# Refining a minibinder against a bacterial dephospho-CoA kinase

The starting design is an 88-residue minibinder with three helices and an acidic tail, set against a dephospho-CoA kinase from candidate-phyla bacteria. All structures and binding outcomes here are predictions from modelled interfaces, not measurements.

Target sequence: MTQNENVKIIAFVGLTGSGKSAAVQYLSDKGYPKVYFGGVIYAAMEKAGIPIGEENEKTFRVEIREREGEDFVVREIIKQIHELIDAGQKRIIADGIYSWDEYKAMKQEFHSQLDVVAIITPKHLRYHRLLTRSERPQTEATSIERDHMEIETIDKGGPIAMADYFVINDGDKEKLHRNIDAIISEIDF

Starting binder: HRFSDLRALLFLIEEELEVRPQSPPSRRSADADERIARLLRRLRRLERAAESGSVSPREFRREIRDTMRDFLIILDEDDEDDDDDDDD

Here is the predicted structure of the unmutated complex.
């Protein structure tokens, strides 16, 4: 009934082209602390004094999996969240839940304190956005293949399907922000 | 079977590197290009290891997942820069 029970964690999930990064940026610009799944391996290498390089990264991943387990990344994120809580933080953004296993571990640790928000862009709009963007335009065939790999190889489908909230991102940035604000109010973030 | 995932990932990464804007890339975009090029080299080494039998099927699947995950991380970070770009 103490500091831990007043903690709220919000995480954003979505397929490539959904606008997940815009949602994360909008909320993080308000000053909430953020933990980032994508940086965990490199941060651990830096802490260990291991220079970035393909052989070092491969060796490090093998060693850390043997020593810490297959779930090292999500356990490190959980540790970082608890460190923030211990430091008095009550509202935390988690960026980059990629896999179903990561979703399950986060929900098992935080239960109702964690709300997962899926940023959903209709497929035709995501593909059109990717096709017409000025940097790195992507054909529909490539977009389909990427979606398949994100779902089948990374296992991204579960976190999206099991999200606590869904936000439609149809290209209107102001609408995206208002929808995020509504969720923030709903969960008392 | 396992090589179909490798070929799909090679296709995705090579396609990403082959697309270039007409204007010079931002400094962040150039960093993303270098990181993606490192992934391509890593994937090519994995291809050779698989052809020579010097990587187990379990290690192969892990390397594919790790490379795809790193690719998505790079793209997500690059997309973050594009969302606020009013500086044409």
């Amino acid at each position: 009934m103490t500091q831990n029970e007043n903690v709220k964690i919000i995480a954003f999930v979505g397929l490539t082209g959904s606008g997940k990064s815009a949602a994360v940026q909008y909320l993080s610009d308000k000053g909430y602390p953020k933990v980032y799944f994508g940086g965990v391996i490199y941060a651990a290498m830096e802490k260990a004094g291991i220079p970035i390089g393909e052989e070092n990264e491969k060796t490090f991943r093998v060693e850390i999996r043997e020593r810490e387990g297959e779930d090292f990344v999500v356990r490190e994120i959980i540790k970082q969240i608890h460190e923030l809580i211990d430091a008095g933080q009550k509202r935390i953004i988690a960026d980059g839940i990629y896999s179903w296993d990561e979703y399950k571990a986060m929900k098992q640790e935080f239960h109702s304190q964690l709300d997962v928000v899926a940023i959903i862009t209709p497929k035709h709009l995501r593909y059109h956005r990717l096709l017409t963007r000025s940097e790195r335009p992507q054909t529909e065939a490539t977009s389909i293949e990427r979606d398949h790999m994100e779902i089948e190889t990374i296992d991204k489908g579960g976190p999206i399907a099991m999200a606590d909230y869904f936000v439609i991102n149809d290209g209107d940035k102001e609408k995206l922000h208002r929808n995020i604000d509504a969720i923030i109010s709903e969960i008392d973030f | 079977h396992r090589f179909s995932d490798l070929r799909a990932l090679l296709f995705l990464i090579e396609e990403e590197l082959e697309v270039r804007p007409q204007s010079p890339p931002s400094r962040r975009s150039a960093d993303a290009d270098e990181r993606i090029a490192r992934l391509l080299r890593r994937l090519r080494r994995l291809e050779r290891a698989a052809e020579s039998g010097s990587v187990s099927p379990r290690e192969f699947r892990r390397e594919i997942r790790d490379t795809m995950r790193d690719f998505l991380i790079i793209l997500d970070e690059d997309d973050e820069d594009d969302d606020d770009d009013d500086d044409d």

The binder's first helix lies along the target helix bearing T142, E145 and M149. Its second helix pairs arginines with target E54 and E57. Its third sets nonpolar side chains against target Y98, M149 and I154, with salt bridges on either side. Several acidic binder residues gather around target R133 and R136.

Replacements are always in the binder, and each variant is made from, and compared with, the best design so far.

## 1. L12→Y

L12, in the first helix, packs against target T142, E145, R146 and M149. Tyrosine here is predicted to weaken binding. It hydrogen-bonds to E145 but leaves T142 and R146, and binder A8 and F11 lose contacts too. The ring is probably too bulky for this spot, so leucine stays.

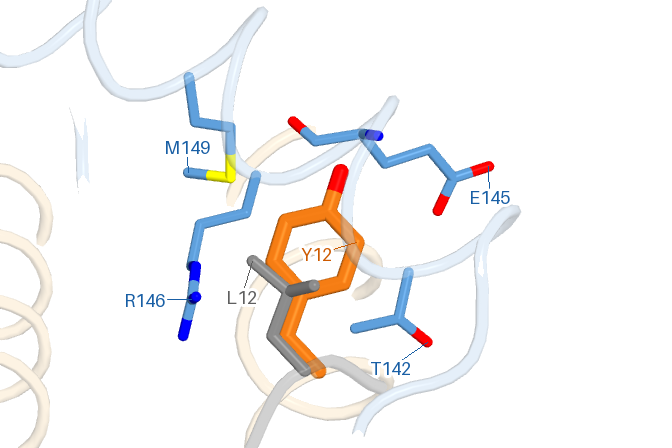
L12→Y near target T142, E145, R146 and M149, with the old side chain gray, the new one orange and target residues blue. These views use one predicted model apiece and draw its polar contacts as dashes; a bond that most other predictions lack is treated as absent in the text.

## 2. S29→T

S29, in the second helix, hydrogen-bonds to target E135 and makes a backbone hydrogen bond with R136. The replacement is predicted to be neutral. Threonine preserves both interactions, as might be expected of another small hydroxyl side chain. Serine is retained.

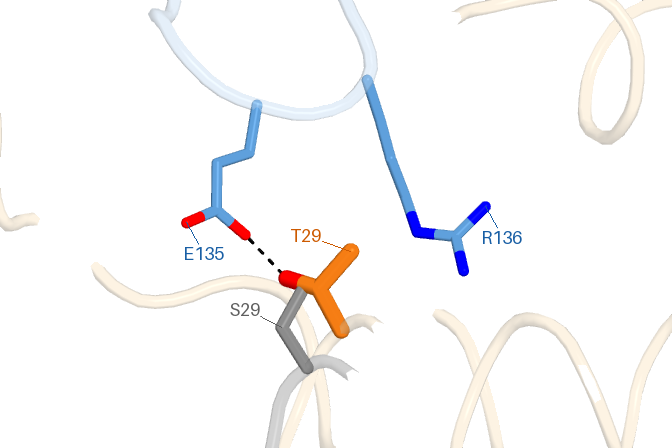
S29→T beside target E135 and R136.

## 3. E15→V

E15, in the first helix, only grazes target T139 and T142. Valine performs about equally in silico and is not adopted. It still brushes T142, and the position seems too peripheral for its charge to matter much.

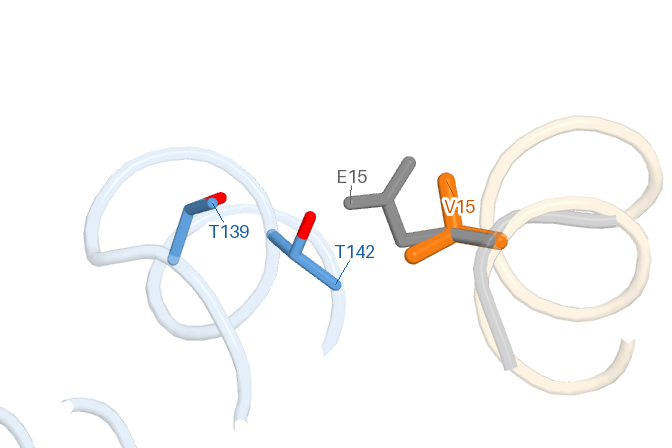
E15→V with target T139 and T142.

## 4. S23→Q and F71→Y

Neither S23, in a loop, nor F71, in the third helix, has a lasting contact with the target. Together the replacements are predicted to strengthen binding, and both are carried forward. Y71 now packs against target R146, while Q23 stays clear of the interface. A hydroxyl-bearing ring may suit that charged neighbor, but neither replacement is tested alone.

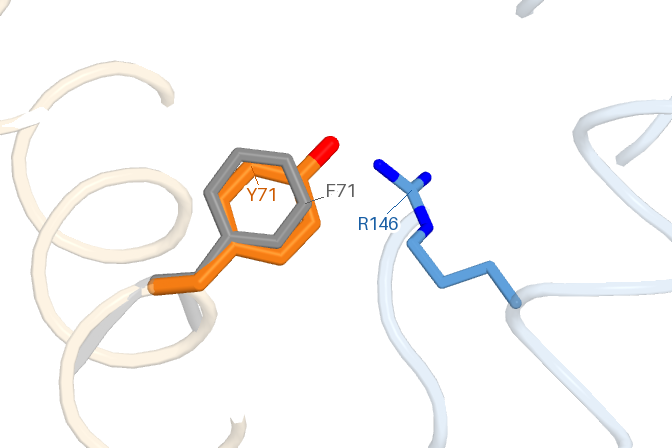
F71→Y next to target R146.

## 5. E15→Q and R65→H

Binder E15 skims target T142, and binder R65, in the third helix, lightly touches target S99, T153 and I154. No real change in binding is predicted. Q15 remains marginal, while H65 settles against T153 and I154. That extra packing brings no evident net benefit, and the pair is set aside.

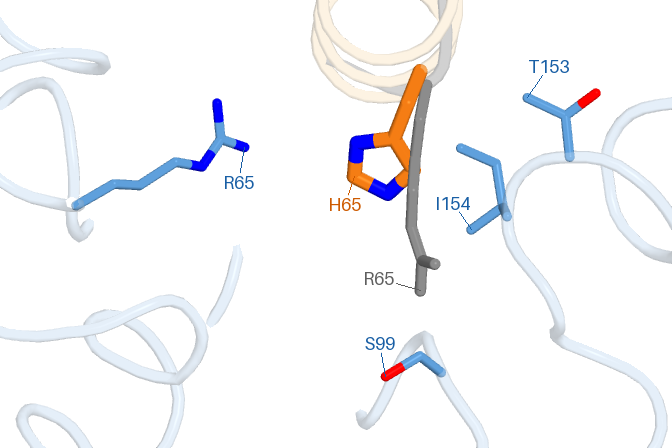
Binder R65→H among target R65, S99, T153 and I154.

## 6. M68→V

M68, in the third helix, rests on target M149, E150 and I154. Valine is expected to hurt. It trades E150 for T153, while binder L72 loses I154 and binder F11 loses T142. A short, branched side chain probably fills this space less well than flexible methionine, which stays.

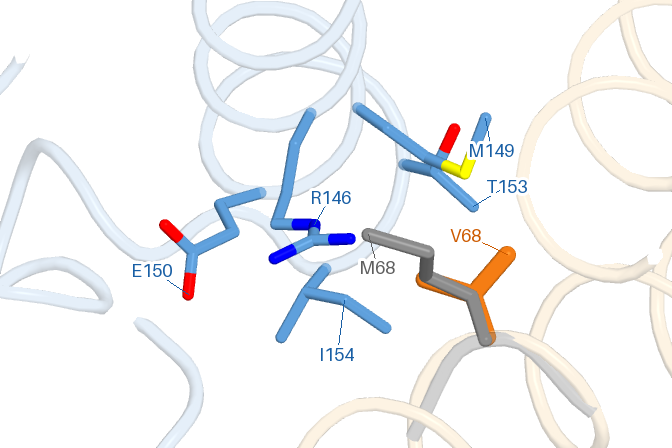
M68→V with target R146, M149, E150, T153 and I154.

## 7. E63→R and Y71→D

Both sit in the third helix, E63 against target K58 and Y71 against target R146. The variant is predicted to be strongly deleterious and is dropped. No reliable bound arrangement emerges, so its contacts cannot be read. Arginine might repel K58, and aspartate removes an aromatic surface, but their effects cannot be separated.

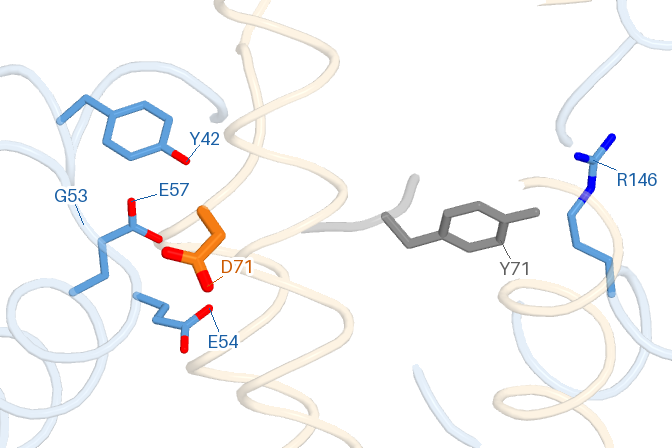
Y71→D, with the variant laid onto the earlier design's pose, shown with target Y42, G53, E54, E57 and R146.

## 8. L12→I

L12 lies against target T142, E145, R146 and M149. Isoleucine leaves predicted binding essentially unchanged, and leucine is kept. The new side chain reaches the same residues. Taken with the tyrosine result, this suggests that the site suits a medium-sized aliphatic group, whatever its branching.

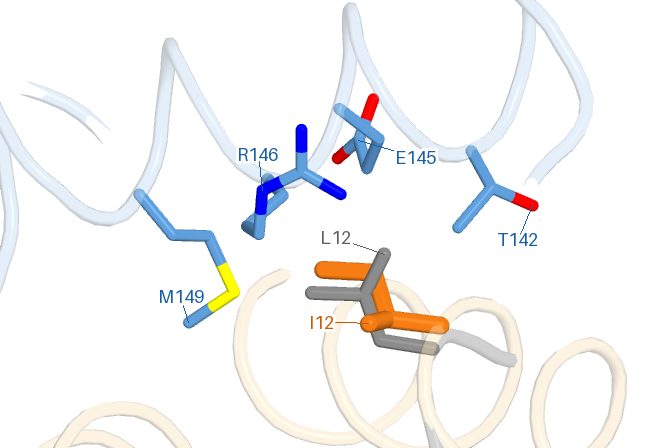
L12→I against target T142, E145, R146 and M149.

## 9. R38→E and L72→K

R38, in the second helix, touches target E54 and forms a salt bridge with E57. L72, in the third, packs against target E150 and I154. This variant underperforms badly in silico and is discarded. The model cannot place it with confidence. Plausibly, glutamate is repelled by the acidic patch, or lysine is costly to bury where leucine sat, or both.

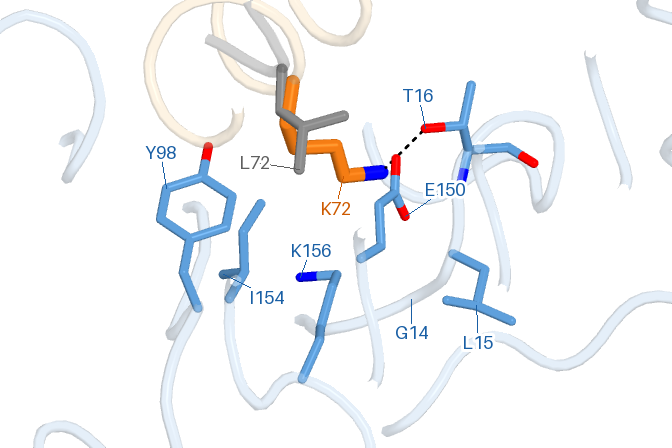
L72→K with target G14, L15, T16, Y98, E150, I154 and K156.

## 10. E77→M and D83→E

E77, late in the third helix, packs against target Y36 and hydrogen-bonds to it. D83, in the tail, brushes target S21, A22 and K173. The pair is predicted to weaken binding and is not kept. M77 hardly reaches Y36, E83 finds no stable partner, and binder D76 loses its salt bridge to target K20. Methionine's inability to replace the hydrogen bond may contribute.

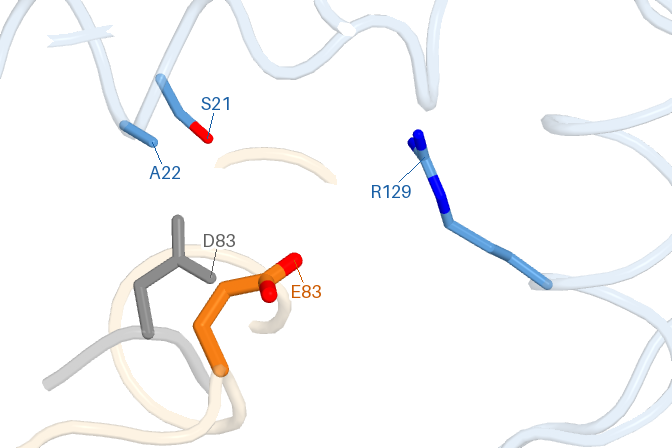
D83→E near target S21, A22 and R129.

## 11. R42→E and E77→Q

R42, in the second helix, sits near the like-charged target R61, while E77 hydrogen-bonds to target Y36. These replacements are expected to hurt, so neither is adopted. E42 gains a salt bridge to target K58, but Q77 only packs against Y36, and the link from binder D76 to target K20 disappears again. This points toward a need for glutamate at 77, although both variants changing it carry a second replacement.

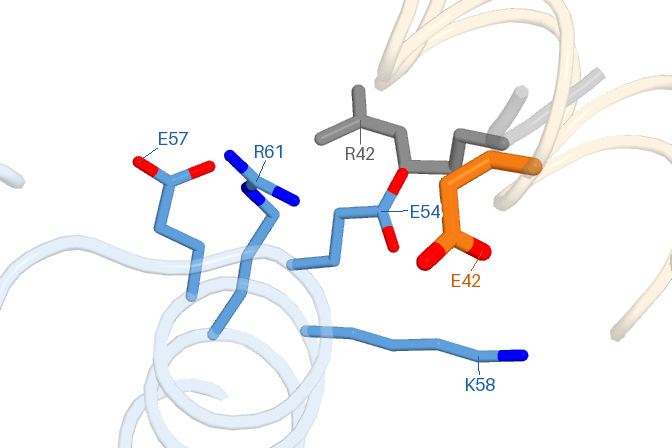
R42→E with target E54, E57, K58 and R61.

## 12. M68→V and E80→A

M68 contacts target M149, E150 and I154, and E80, in the tail, lies close to the similarly charged target D95. The combination underperforms in silico and is set aside. A80 removes the charge clash and just touches target S21, but V68 again gives up E150. Since valine alone is predicted to be deleterious, it is the likelier cause.

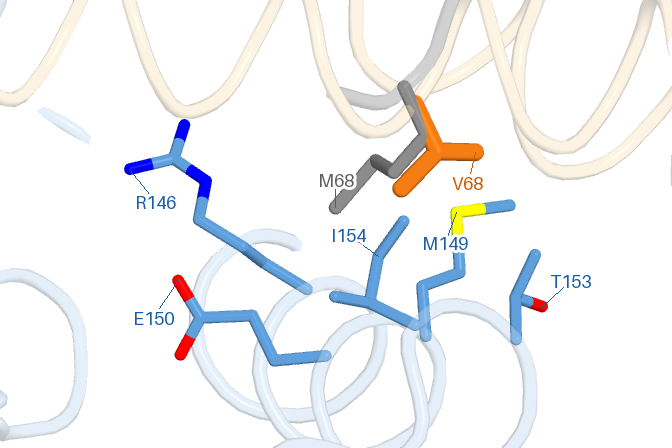
M68→V shown with target R146, M149, E150, T153 and I154.

## 13. A8→R

A8, in the first helix, packs against target E145 and M149. Arginine is predicted to strengthen binding greatly, and this variant becomes the best design so far. R8 keeps that packing and adds salt bridges to target E145 and E152. Elsewhere, binder F11 gains target A141 and binder E16 hydrogen-bonds to target Q138, although binder L12 loses M149. Arginine's long stem can apparently lie on the methionine while its charged tip reaches glutamates that alanine cannot pair with.

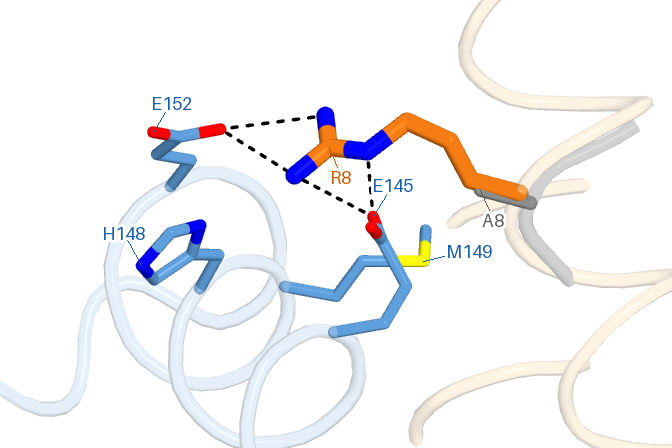
A8→R with target E145, H148, M149 and E152.

## 14. E16→D and D70→E

E16, in the first helix, forms a salt bridge with target R136 and a hydrogen bond with Q138. D70, in the third, pairs with target R61 close to E57. The swaps are predicted to be neutral and are not carried forward. Both salt bridges survive, though D16 no longer bonds to Q138. Charge seems to matter more than exact length at these positions.

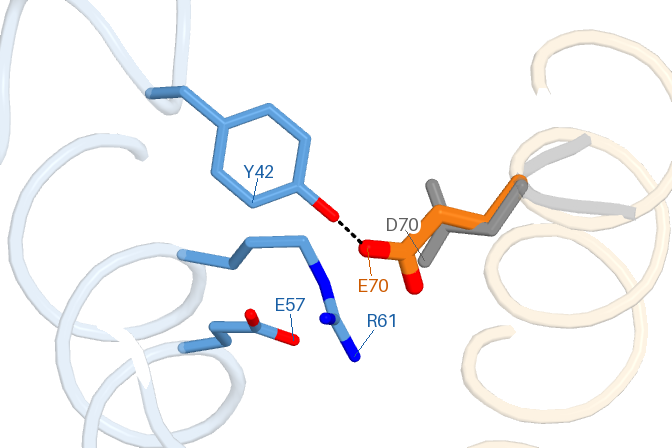
Binder D70→E beside target Y42, E57 and R61.

## 15. D82→R

D82, in the tail, has no consistent target partner. Arginine is predicted to be deleterious, so aspartate remains. R82 packs against target E135 and forms a salt bridge with it, while binder L72 loses contact with target Y98. The contacts do not clearly explain the result, a reminder that a new ion pair need not improve a design.

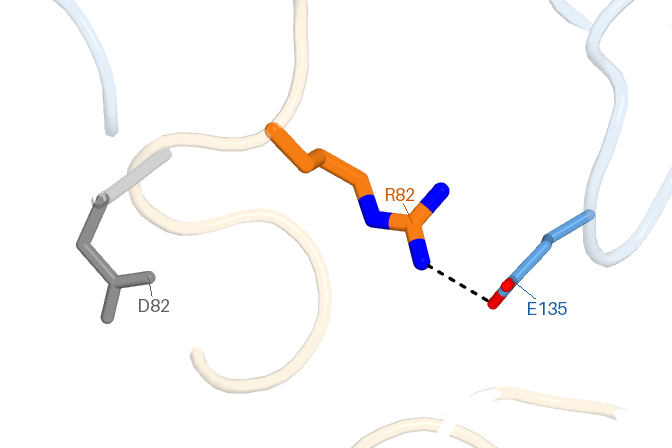
D82→R near target E135, with the old binder laid onto the new pose.

## 16. E16→D and R69→Y

E16 engages target R136 and Q138. R69, in the third helix, packs against target Y98 and forms a salt bridge with E102. Weaker binding is predicted, and the variant is dropped. D16 keeps only its salt bridge, while Y69 packs against Y98 and I154 and hydrogen-bonds to E102. Because D16 was tolerated in variant 14, the lost charge pairing at 69 is the more likely cause.

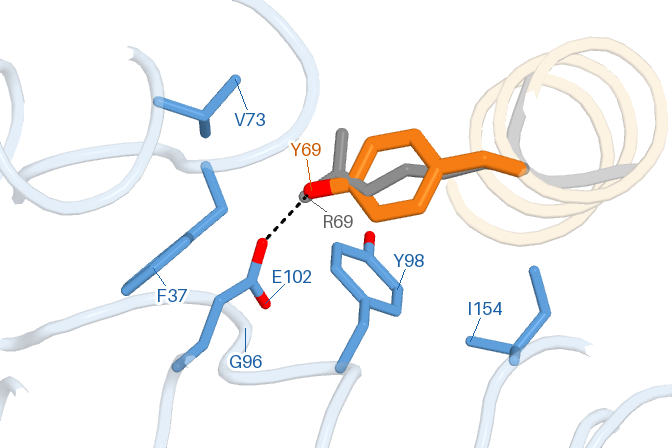
R69→Y among target F37, V73, G96, Y98, E102 and I154.

## 17. E16→K and D66→T

E16 pairs with target R136, and D66, in the third helix, pairs with target R65. The replacements are expected to hurt severely and are not kept. K16 still touches R136 but puts a positive charge beside it and target R133, while T66 merely packs against target R61. Both salt bridges are gone, and the added repulsion probably compounds the loss, though neither replacement is isolated.

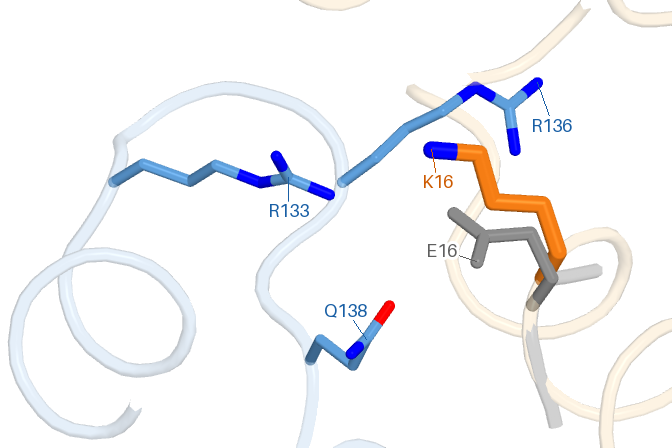
E16→K with target R133, R136 and Q138.

## What this target wants from a binder

The best design overall is variant 13, which carries A8→R, S23→Q and F71→Y. Its modelled interface is confident, and it is predicted to bind much more strongly than the start.

Final binder: HRFSDLRRLLFLIEEELEVRPQQPPSRRSADADERIARLLRRLRRLERAAESGSVSPREFRREIRDTMRDYLIILDEDDEDDDDDDDD

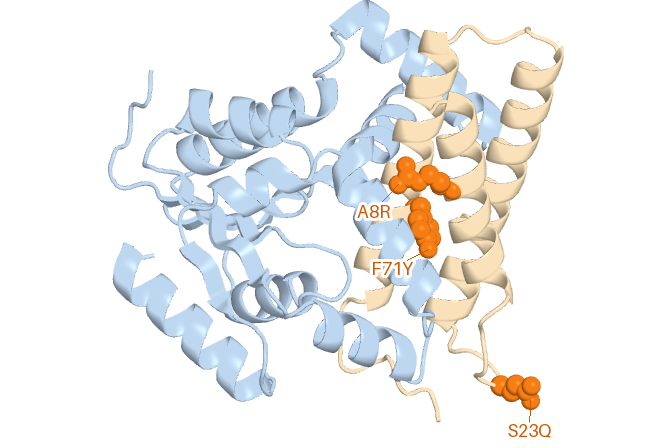
The final complex, with the target pale blue, the binder pale orange and side chains that differ from the start as orange spheres.

The predictions most clearly favor arginine at binder position 8, facing target E145 and E152. They also favor leucine or isoleucine at 12, along the same target helix, and methionine over valine at 68, against target M149, E150 and I154.

Evidence from paired replacements is less certain. It supports leucine at 72 and tyrosine at 71, although Y71's contact with target R146 is not a steady feature of the final model. It also favors acidic residues at binder 16, 66 and 70, facing target R136, R65 and R61 respectively, glutamate at 77 for target Y36, and arginines at 38 and 69 for target E57 and E102.

The predictions argue against tyrosine at 12, arginine at 82, and charge reversals that set like charges face to face. The replacements tried at 15 and 29 make little difference. Overall, the models favor charge complementarity added while the existing nonpolar packing is largely preserved.